# Designing a nanobody against a Coxiellaceae imine deaminase

The target is a reactive intermediate/imine deaminase from a Coxiellaceae bacterium.

Target sequence: MTISSIHTDNAAQPIGPYQQACCFEKILWTSGQIGLHPETGTLTQDPQKQIQQALDNCQAILQAGNSDWQHVIKATLFTTDMTLMPIINDLYTTHLGSHRPARSCVEVSQLPKGACFEIELVAIQNPTN

Starting nanobody, numbered sequentially along the chain: QVQLVESGGGLVQAGGSLRLSCAASGSKVKENLMGWYRQAPGKQRELVAAISRGDLAIYADSVKGRFTISRDNAKNTVYLQMNSLKPGDTAVYYCNLTKISYGGERDYWGQGTQVTVSS

Structure prediction before any mutation:
């Protein structure tokens, strides 16, 4: 039984003591993703672009972990402003298509780097081919 | 009974400015996501701008830098300042209020105001 970690240059690099994702027994847990750019490490002030970048970071981590949005079983969303949920939902649904994993969303007082949105995922890895 | 009444539309020459207003009743603009959408003939309704409870503003790429969404909480009114107007901005503009509740999202729409930009 071994915990492994996932790393990709196509998602934001960790800014603290964590991995982009960890895997155990074909289950993948991502760290919380905010809209940090994977190359520059910067956070745009544009809320919609923050949300899109956070989702794109998740996509890159899923791919590096041999998974995808269709294999997500749980999503946990954090926002500093719950009234952004219609915008969040629109962008989130573009990634998920018709798939509907279990989901929680909560409003928080602050997120790292002053982000307006953060998301973490639990997903099933594809069988080894 | 949420009601939204848009005003301020009209005919304007390219390069000109208009300010749209949306007076709300039955719900508070300060507590909800407020938005402006537009629909040109034969096209789908598209988001133009939105402002969150926390004053986070979102703009369509085609209007960024030219349009500004704002609100006056005391008057329960949302505005869209439209500068440097182009013929492609011609559309019916709709005010939107989106309520977040335990049971989901509920959208409320105004009747729309026509904006026509002549070349």
């Amino acid at each position: 039984m071994t915990i492994s970690s996932i790393h990709t240059d196509n998602a934001a690099q960790p800014i603290g003591p964590y991995q982009q994702a960890c895997c155990f027994e074909k289950i993948l847990w991502t760290s919380g993703q905010i809209g940090l750019h994977p190359e520059t490490g910067t956070l745009t002030q544009d809320p919609q672009k923050q949300i899109q970048q956070a989702l794109d970071n998740c996509q890159a981590i899923l791919q590096a972990g041999n998974s995808d949005w269709q294999h997500v079983i749980k999503a946990t969303l954090f926002t500093t402003d719950m009234t952004l949920m219609p915008i969040i939902n629109d962008l989130y649904t573009t990634h998920l298509g018709s798939h509907r994993p279990a989901r929680s969303c909560v409003e928080v007082s602050q997120l790292p780097k002053g982000a307006c949105f953060e998301i973490e995922l639990v997903a099933i890895q594809n069988p080894t081919n | 009974q949420v009601q939204l009444v848009e005003s301020g539309g009209g005919l304007v020459q390219a390069g000109g400015s208009l300010r749209l207003s949306c007076a709300a009743s039955g719900s508070k603009v300060k507590e909800n996501l407020m938005g402006w959408y537009r629909q040109a003939p034969g096209k789908q309704r598209e988001l133009v701008a939105a402002i969150s409870r926390g004053d986070l503003a979102i703009y369509a790429d085609s209007v960024k830098g030219r349009f500004t969404i704002s609100r006056d909480n005391a008057k329960n009114t949302v505005y869209l300042q439209m500068n440097s107007l182009k013929p492609g901005d011609t559309a019916v503009y709709y005010c939107n209020l989106t309520k977040i509740s335990y049971g989901g999202e509920r959208d409320y729409w105004g009747q729309g105001t026509q904006v026509t930009v002549s070349s």

All structures and binding changes here are computed from modelled interfaces, not measured.

## 1. What do G54H, Y59Q and E105V do to the nanobody?

Prediction: binding weakens, and the starting design remains the working design.

In the binder's CDR2, G54 makes a backbone hydrogen bond to target D81, while Y59 only grazes target Q48. CDR3's E105 rests on target P86 and hydrogen-bonds to N89, a bond valine cannot make. The variant has no reliable pose, so the cause stays open.

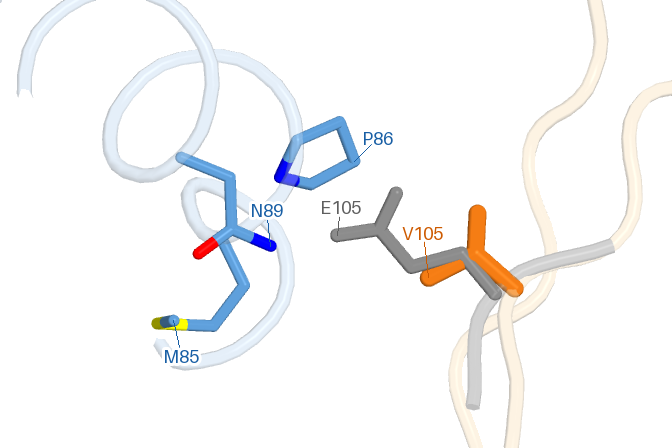
E105V near target M85, P86 and N89, with the old side chain gray, the new one orange and target residues blue. The close-ups each come from a single predicted structure, whose polar contacts are dashed; a bond that most other predictions lack is treated as absent in the text.

## 2. How do S52H and I58T fare?

Prediction: this variant is expected to be a much weaker binder and is dropped.

CDR2's S52 hydrogen-bonds to target D81 and touches L84, while I58 lies against target P47, Q48 and I87. Histidine may crowd the serine's space, and threonine offers less nonpolar surface than isoleucine. The model finds no convincing placement.

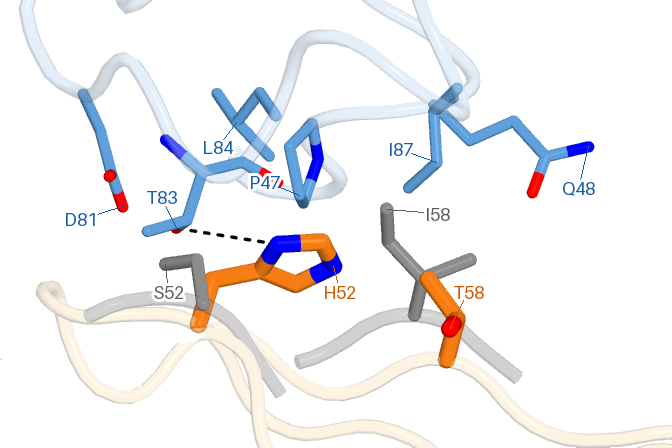
S52H and I58T with target P47, Q48, D81, L84 and I87.

## 3. What comes of A57L and G104E?

Prediction: binding is essentially unchanged, and so is the working design.

Binder position 57 only brushes target P47 as alanine or leucine. Position 104, in CDR3, makes no lasting contact as glycine or glutamate. Both probably lie too far out to matter much.

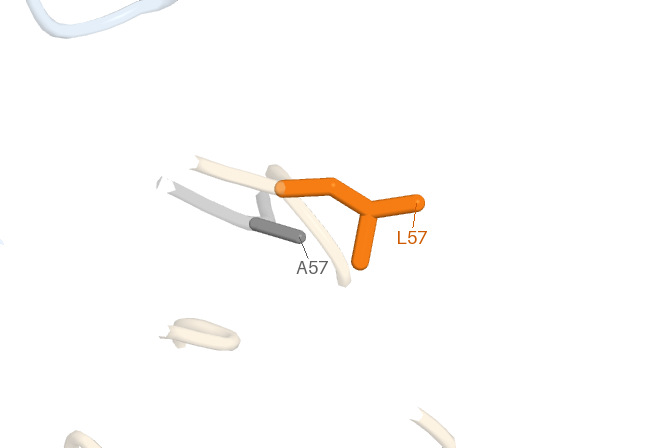
A57L, with no target residue close enough to draw.

## 4. What about I100V and E105K?

Prediction: affinity rises, and both substitutions enter the working design.

Both CDR3 positions keep their contact with P86, in a target helix, while K105 gives up the hydrogen bond to N89. That bond appears dispensable, but the contacts do not explain the gain.

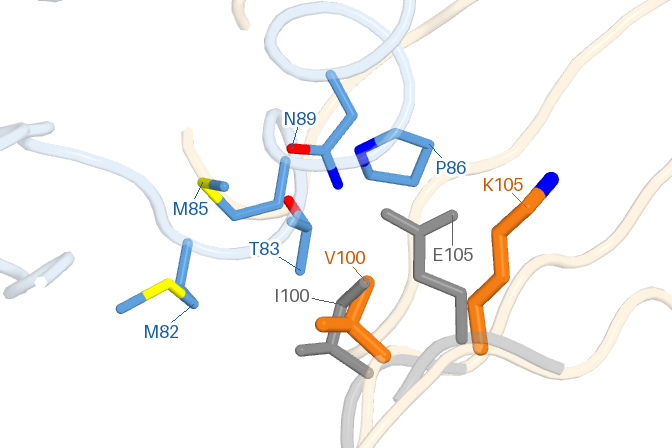
I100V and E105K beside target M85, P86 and N89.

## 5. How does the design respond to S52N and V100A?

Prediction: the variant is far less likely to bind and is set aside.

No dependable pose emerges. Asparagine can hydrogen-bond, but may be too large for the binder serine's place beside target D81 and L84. Alanine may also fall short of target P86, which V100 reaches.

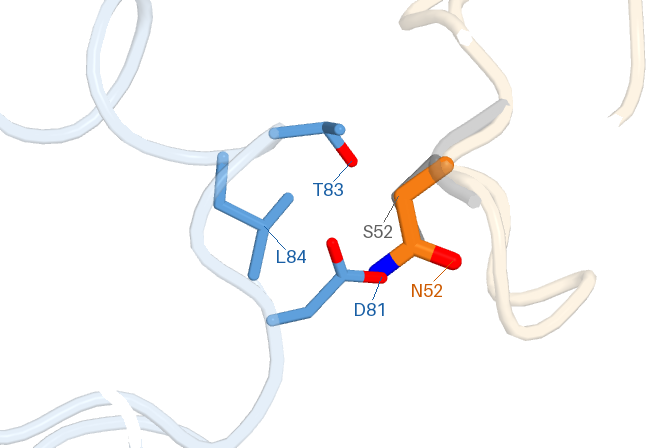
S52N near target D81, T83 and L84, overlaid on the earlier design's pose.

## 6. What happens with L33V, A50V and S52N?

Prediction: affinity falls sharply, so none is kept.

CDR1's L33 sits against T83, P86 and I87 on the target helix, and valine has less reach. Binder A50, which just skims I87, gains bulk, and S52's link to target D81 is again at risk. Without a credible pose, these effects cannot be separated.

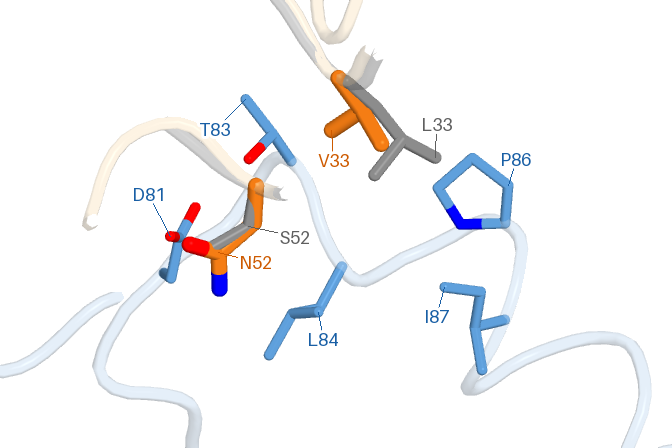
S52N and L33V near target D81, T83, P86 and I87, overlaid on the earlier design's pose.

## 7. Where do L33I and A50T lead?

Prediction: binding is greatly reduced, and the working design stands.

The model cannot place this variant with confidence. Isoleucine matches leucine's size but branches nearer the backbone, which may spoil the fit to target T83, P86 and I87. Threonine also enlarges binder position 50, near I87, so either could be responsible.

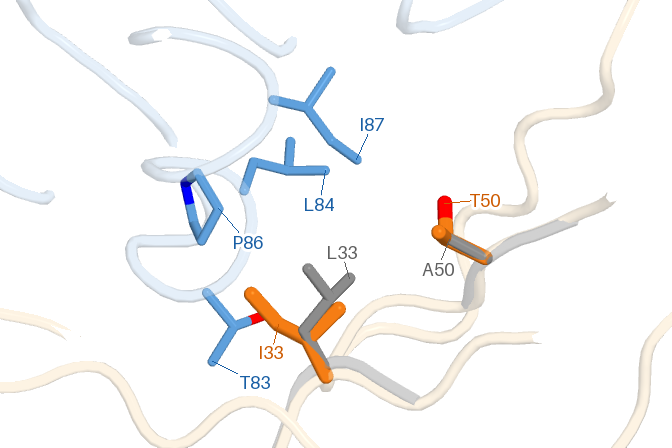
L33I and A50T near target T83, P86 and I87, overlaid on the earlier design's pose.

## 8. What is the effect of G54R, A57L and S101T?

Prediction: affinity stays about level, and nothing is carried forward.

Binder R54 keeps glycine's backbone bond to target D81. It also leans on D81, hydrogen-bonds to the T80 backbone and forms a salt bridge with E107. Binder positions 57 and 101 stay peripheral, while L33 loses touch with target P86, which may offset the new contacts.

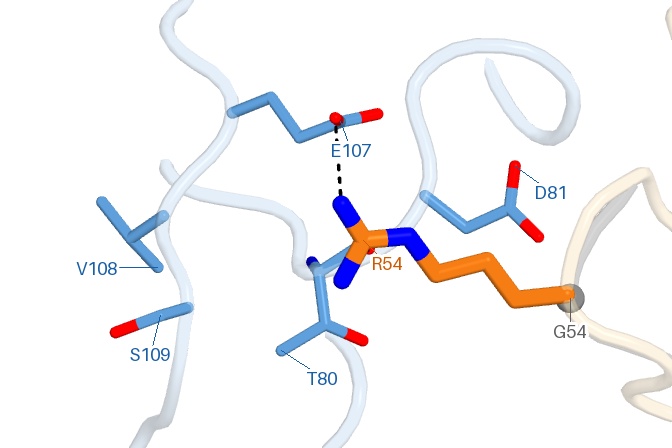
G54R with target T80, D81 and E107.

## 9. How do L33S, G54K and L56V play out?

Prediction: the set is expected to weaken binding severely and is discarded.

Serine strips away the nonpolar side chain that binder L33 lays on the target helix, and valine shortens CDR2's L56, which touches target P47. Lysine could suit the acidic area around target D81, but there is no trustworthy pose to show it.

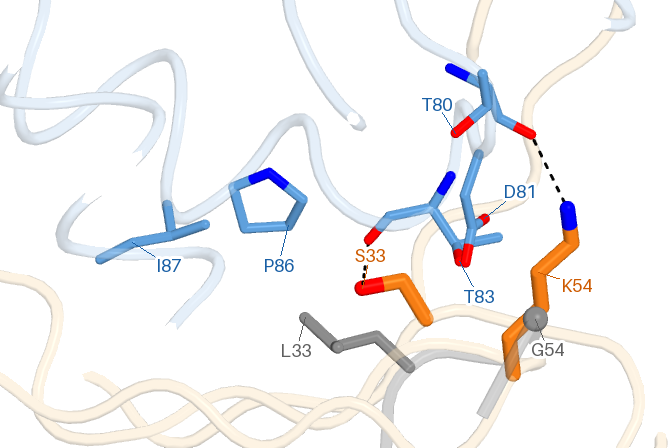
L33S and G54K with target T80, D81, T83, P86 and I87.

## 10. What follows from R53G and G54I?

Prediction: this is expected to be a far weaker binder, and the working design is retained.

Binder G53 preserves the backbone bonds to target D81 and T83, but loses arginine's packing on T83 and its salt bridge with E107. I54 keeps its backbone bond and adds contact with D81. In CDR3, V100 gains target M85 and K105 pairs with D90. The missing arginine is the likeliest cause, though it is not tested alone.

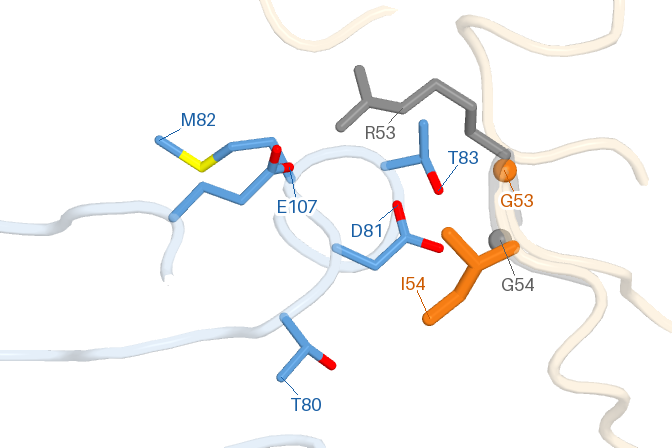
R53G and G54I beside target D81, T83 and E107.

## 11. What do G54R and L56Y bring?

Prediction: binding is improved, and both join the working design.

Binder L56 touched only target P47. Tyrosine's broad ring also reaches D81, L84 and C116, and Y56 hydrogen-bonds to T80. Binder R54 settles against the same T80–D81 loop and bonds to T80's backbone. Since G54R brought no net gain in variant 8, tyrosine may be the main contributor, or the two may work together.

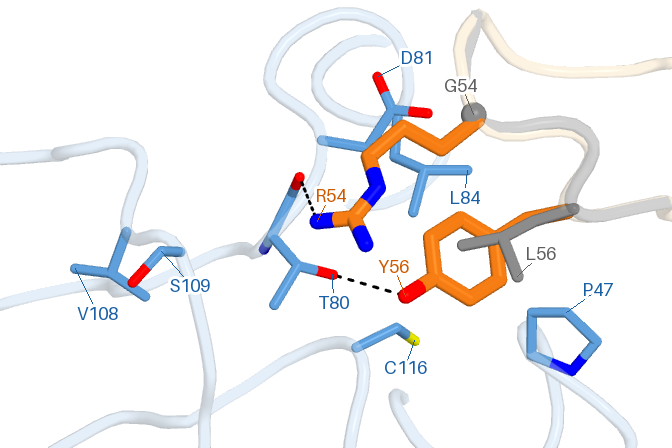
L56Y and G54R among target P47, T80, D81, L84 and C116.

## 12. How do L33I, R54K and I58W compare?

Prediction: affinity drops steeply, and the variant is left behind.

Binder I33 touches target T83 instead of P86 and I87. K54 keeps arginine's hydrogen bonds but no longer rests against target T80. The bulky W58 trades target Q48 for L84, while Y56 loses L84, suggesting that the two rings compete for space.

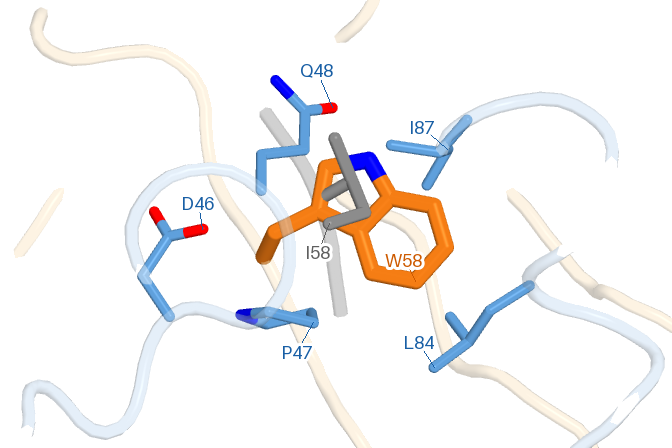
I58W with target P47, Q48, L84 and I87.

## 13. What results from A57L, T98A and K105I?

Prediction: the variant is expected to be a stronger binder and becomes the working design.

Binder I105 adds target M85 to lysine's contact with P86, a sensible match for this nonpolar patch. Positions 57 and 98 remain marginal, near target P47 and P86 respectively. Binder L33 regains target T83 as V100 loses it. I105 is a plausible source of the gain, but no variant isolates it.

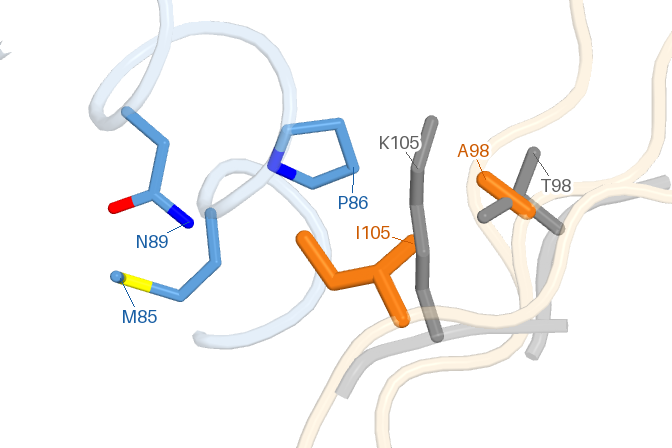
K105I and T98A near target M85, P86 and N89.

## 14. What do L33P and L57Y change?

Prediction: by the model, binding is much less likely, so neither is adopted.

No clear pose is found. Proline removes binder L33's reach to target T83, P86 and I87 and constrains the backbone. It seems a likelier cause than tyrosine at position 57, where leucine hardly meets target P47.

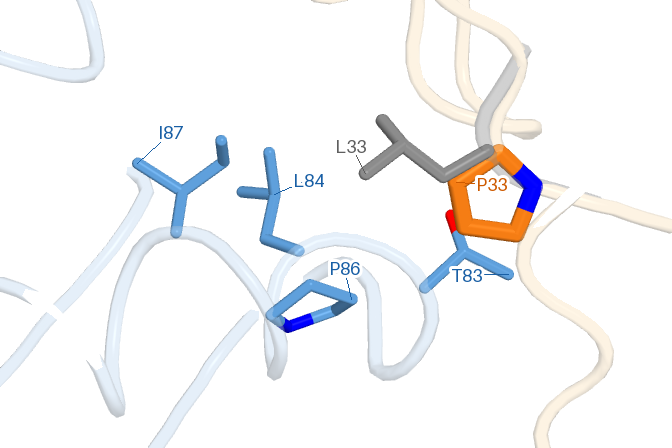
L33P near target T83, P86 and I87, overlaid on the earlier design's pose.

## 15. What is the outcome of L33I and I105L?

Prediction: the pair is predicted to weaken binding greatly and is not kept.

Both swaps preserve size but move a branch point, in binder side chains that share target P86. The variant has no secure pose. L33I recurs in poorly faring variants, which suggests shape matters there, though I105L may contribute.

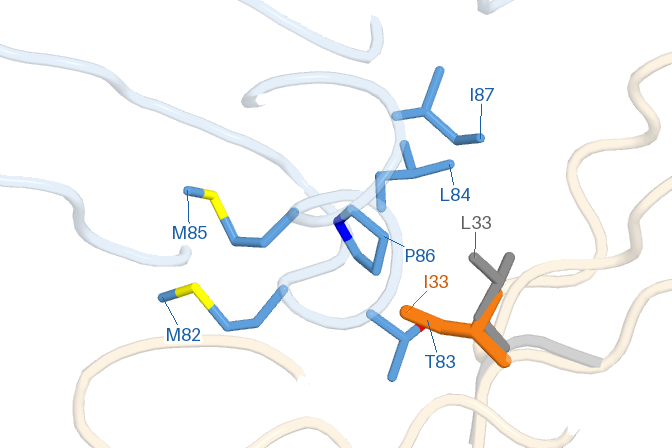
L33I near target T83, P86 and I87, overlaid on the earlier design's pose.

## The final design

Variant 13 is the best overall. It carries G54R, L56Y, A57L, T98A, I100V and E105I, has a confidently modelled interface, and is predicted to bind far better than the start.

Final sequence: QVQLVESGGGLVQAGGSLRLSCAASGSKVKENLMGWYRQAPGKQRELVAAISRRDYLIYADSVKGRFTISRDNAKNTVYLQMNSLKPGDTAVYYCNLAKVSYGGIRDYWGQGTQVTVSS

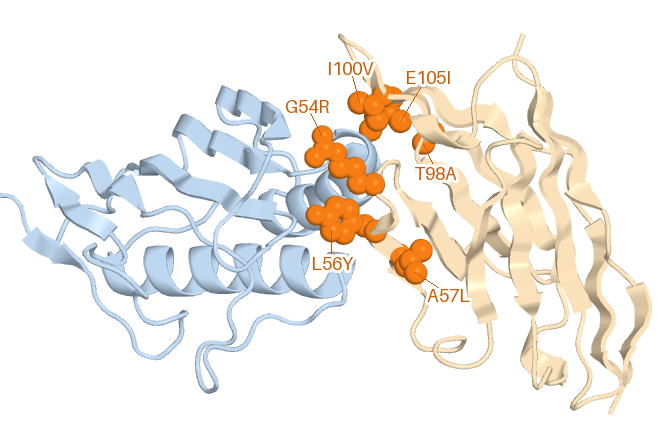
The final complex, with the target pale blue, the binder pale orange and side chains that differ from the start as orange spheres.

## What this target wants

The predictions favor nonpolar cover for the target helix from T83 to I87, supplied by binder L33, V100 and I105. Around target T80, D81 and E107, they favor a small hydrogen-bonding serine at binder position 52 and arginines at 53 and 54. Binder Y56 spans target P47, L84 and C116, with the medium-sized, nonpolar I58 alongside. At the edge, framework residues D61 and K64 form salt bridges with target K49 and D46.

The predictions argue against replacing binder L33, even with isoleucine, enlarging S52 or A50, removing R53's side chain, or putting threonine or tryptophan at 58. Each was tried only alongside other substitutions, so these cautions are inferences.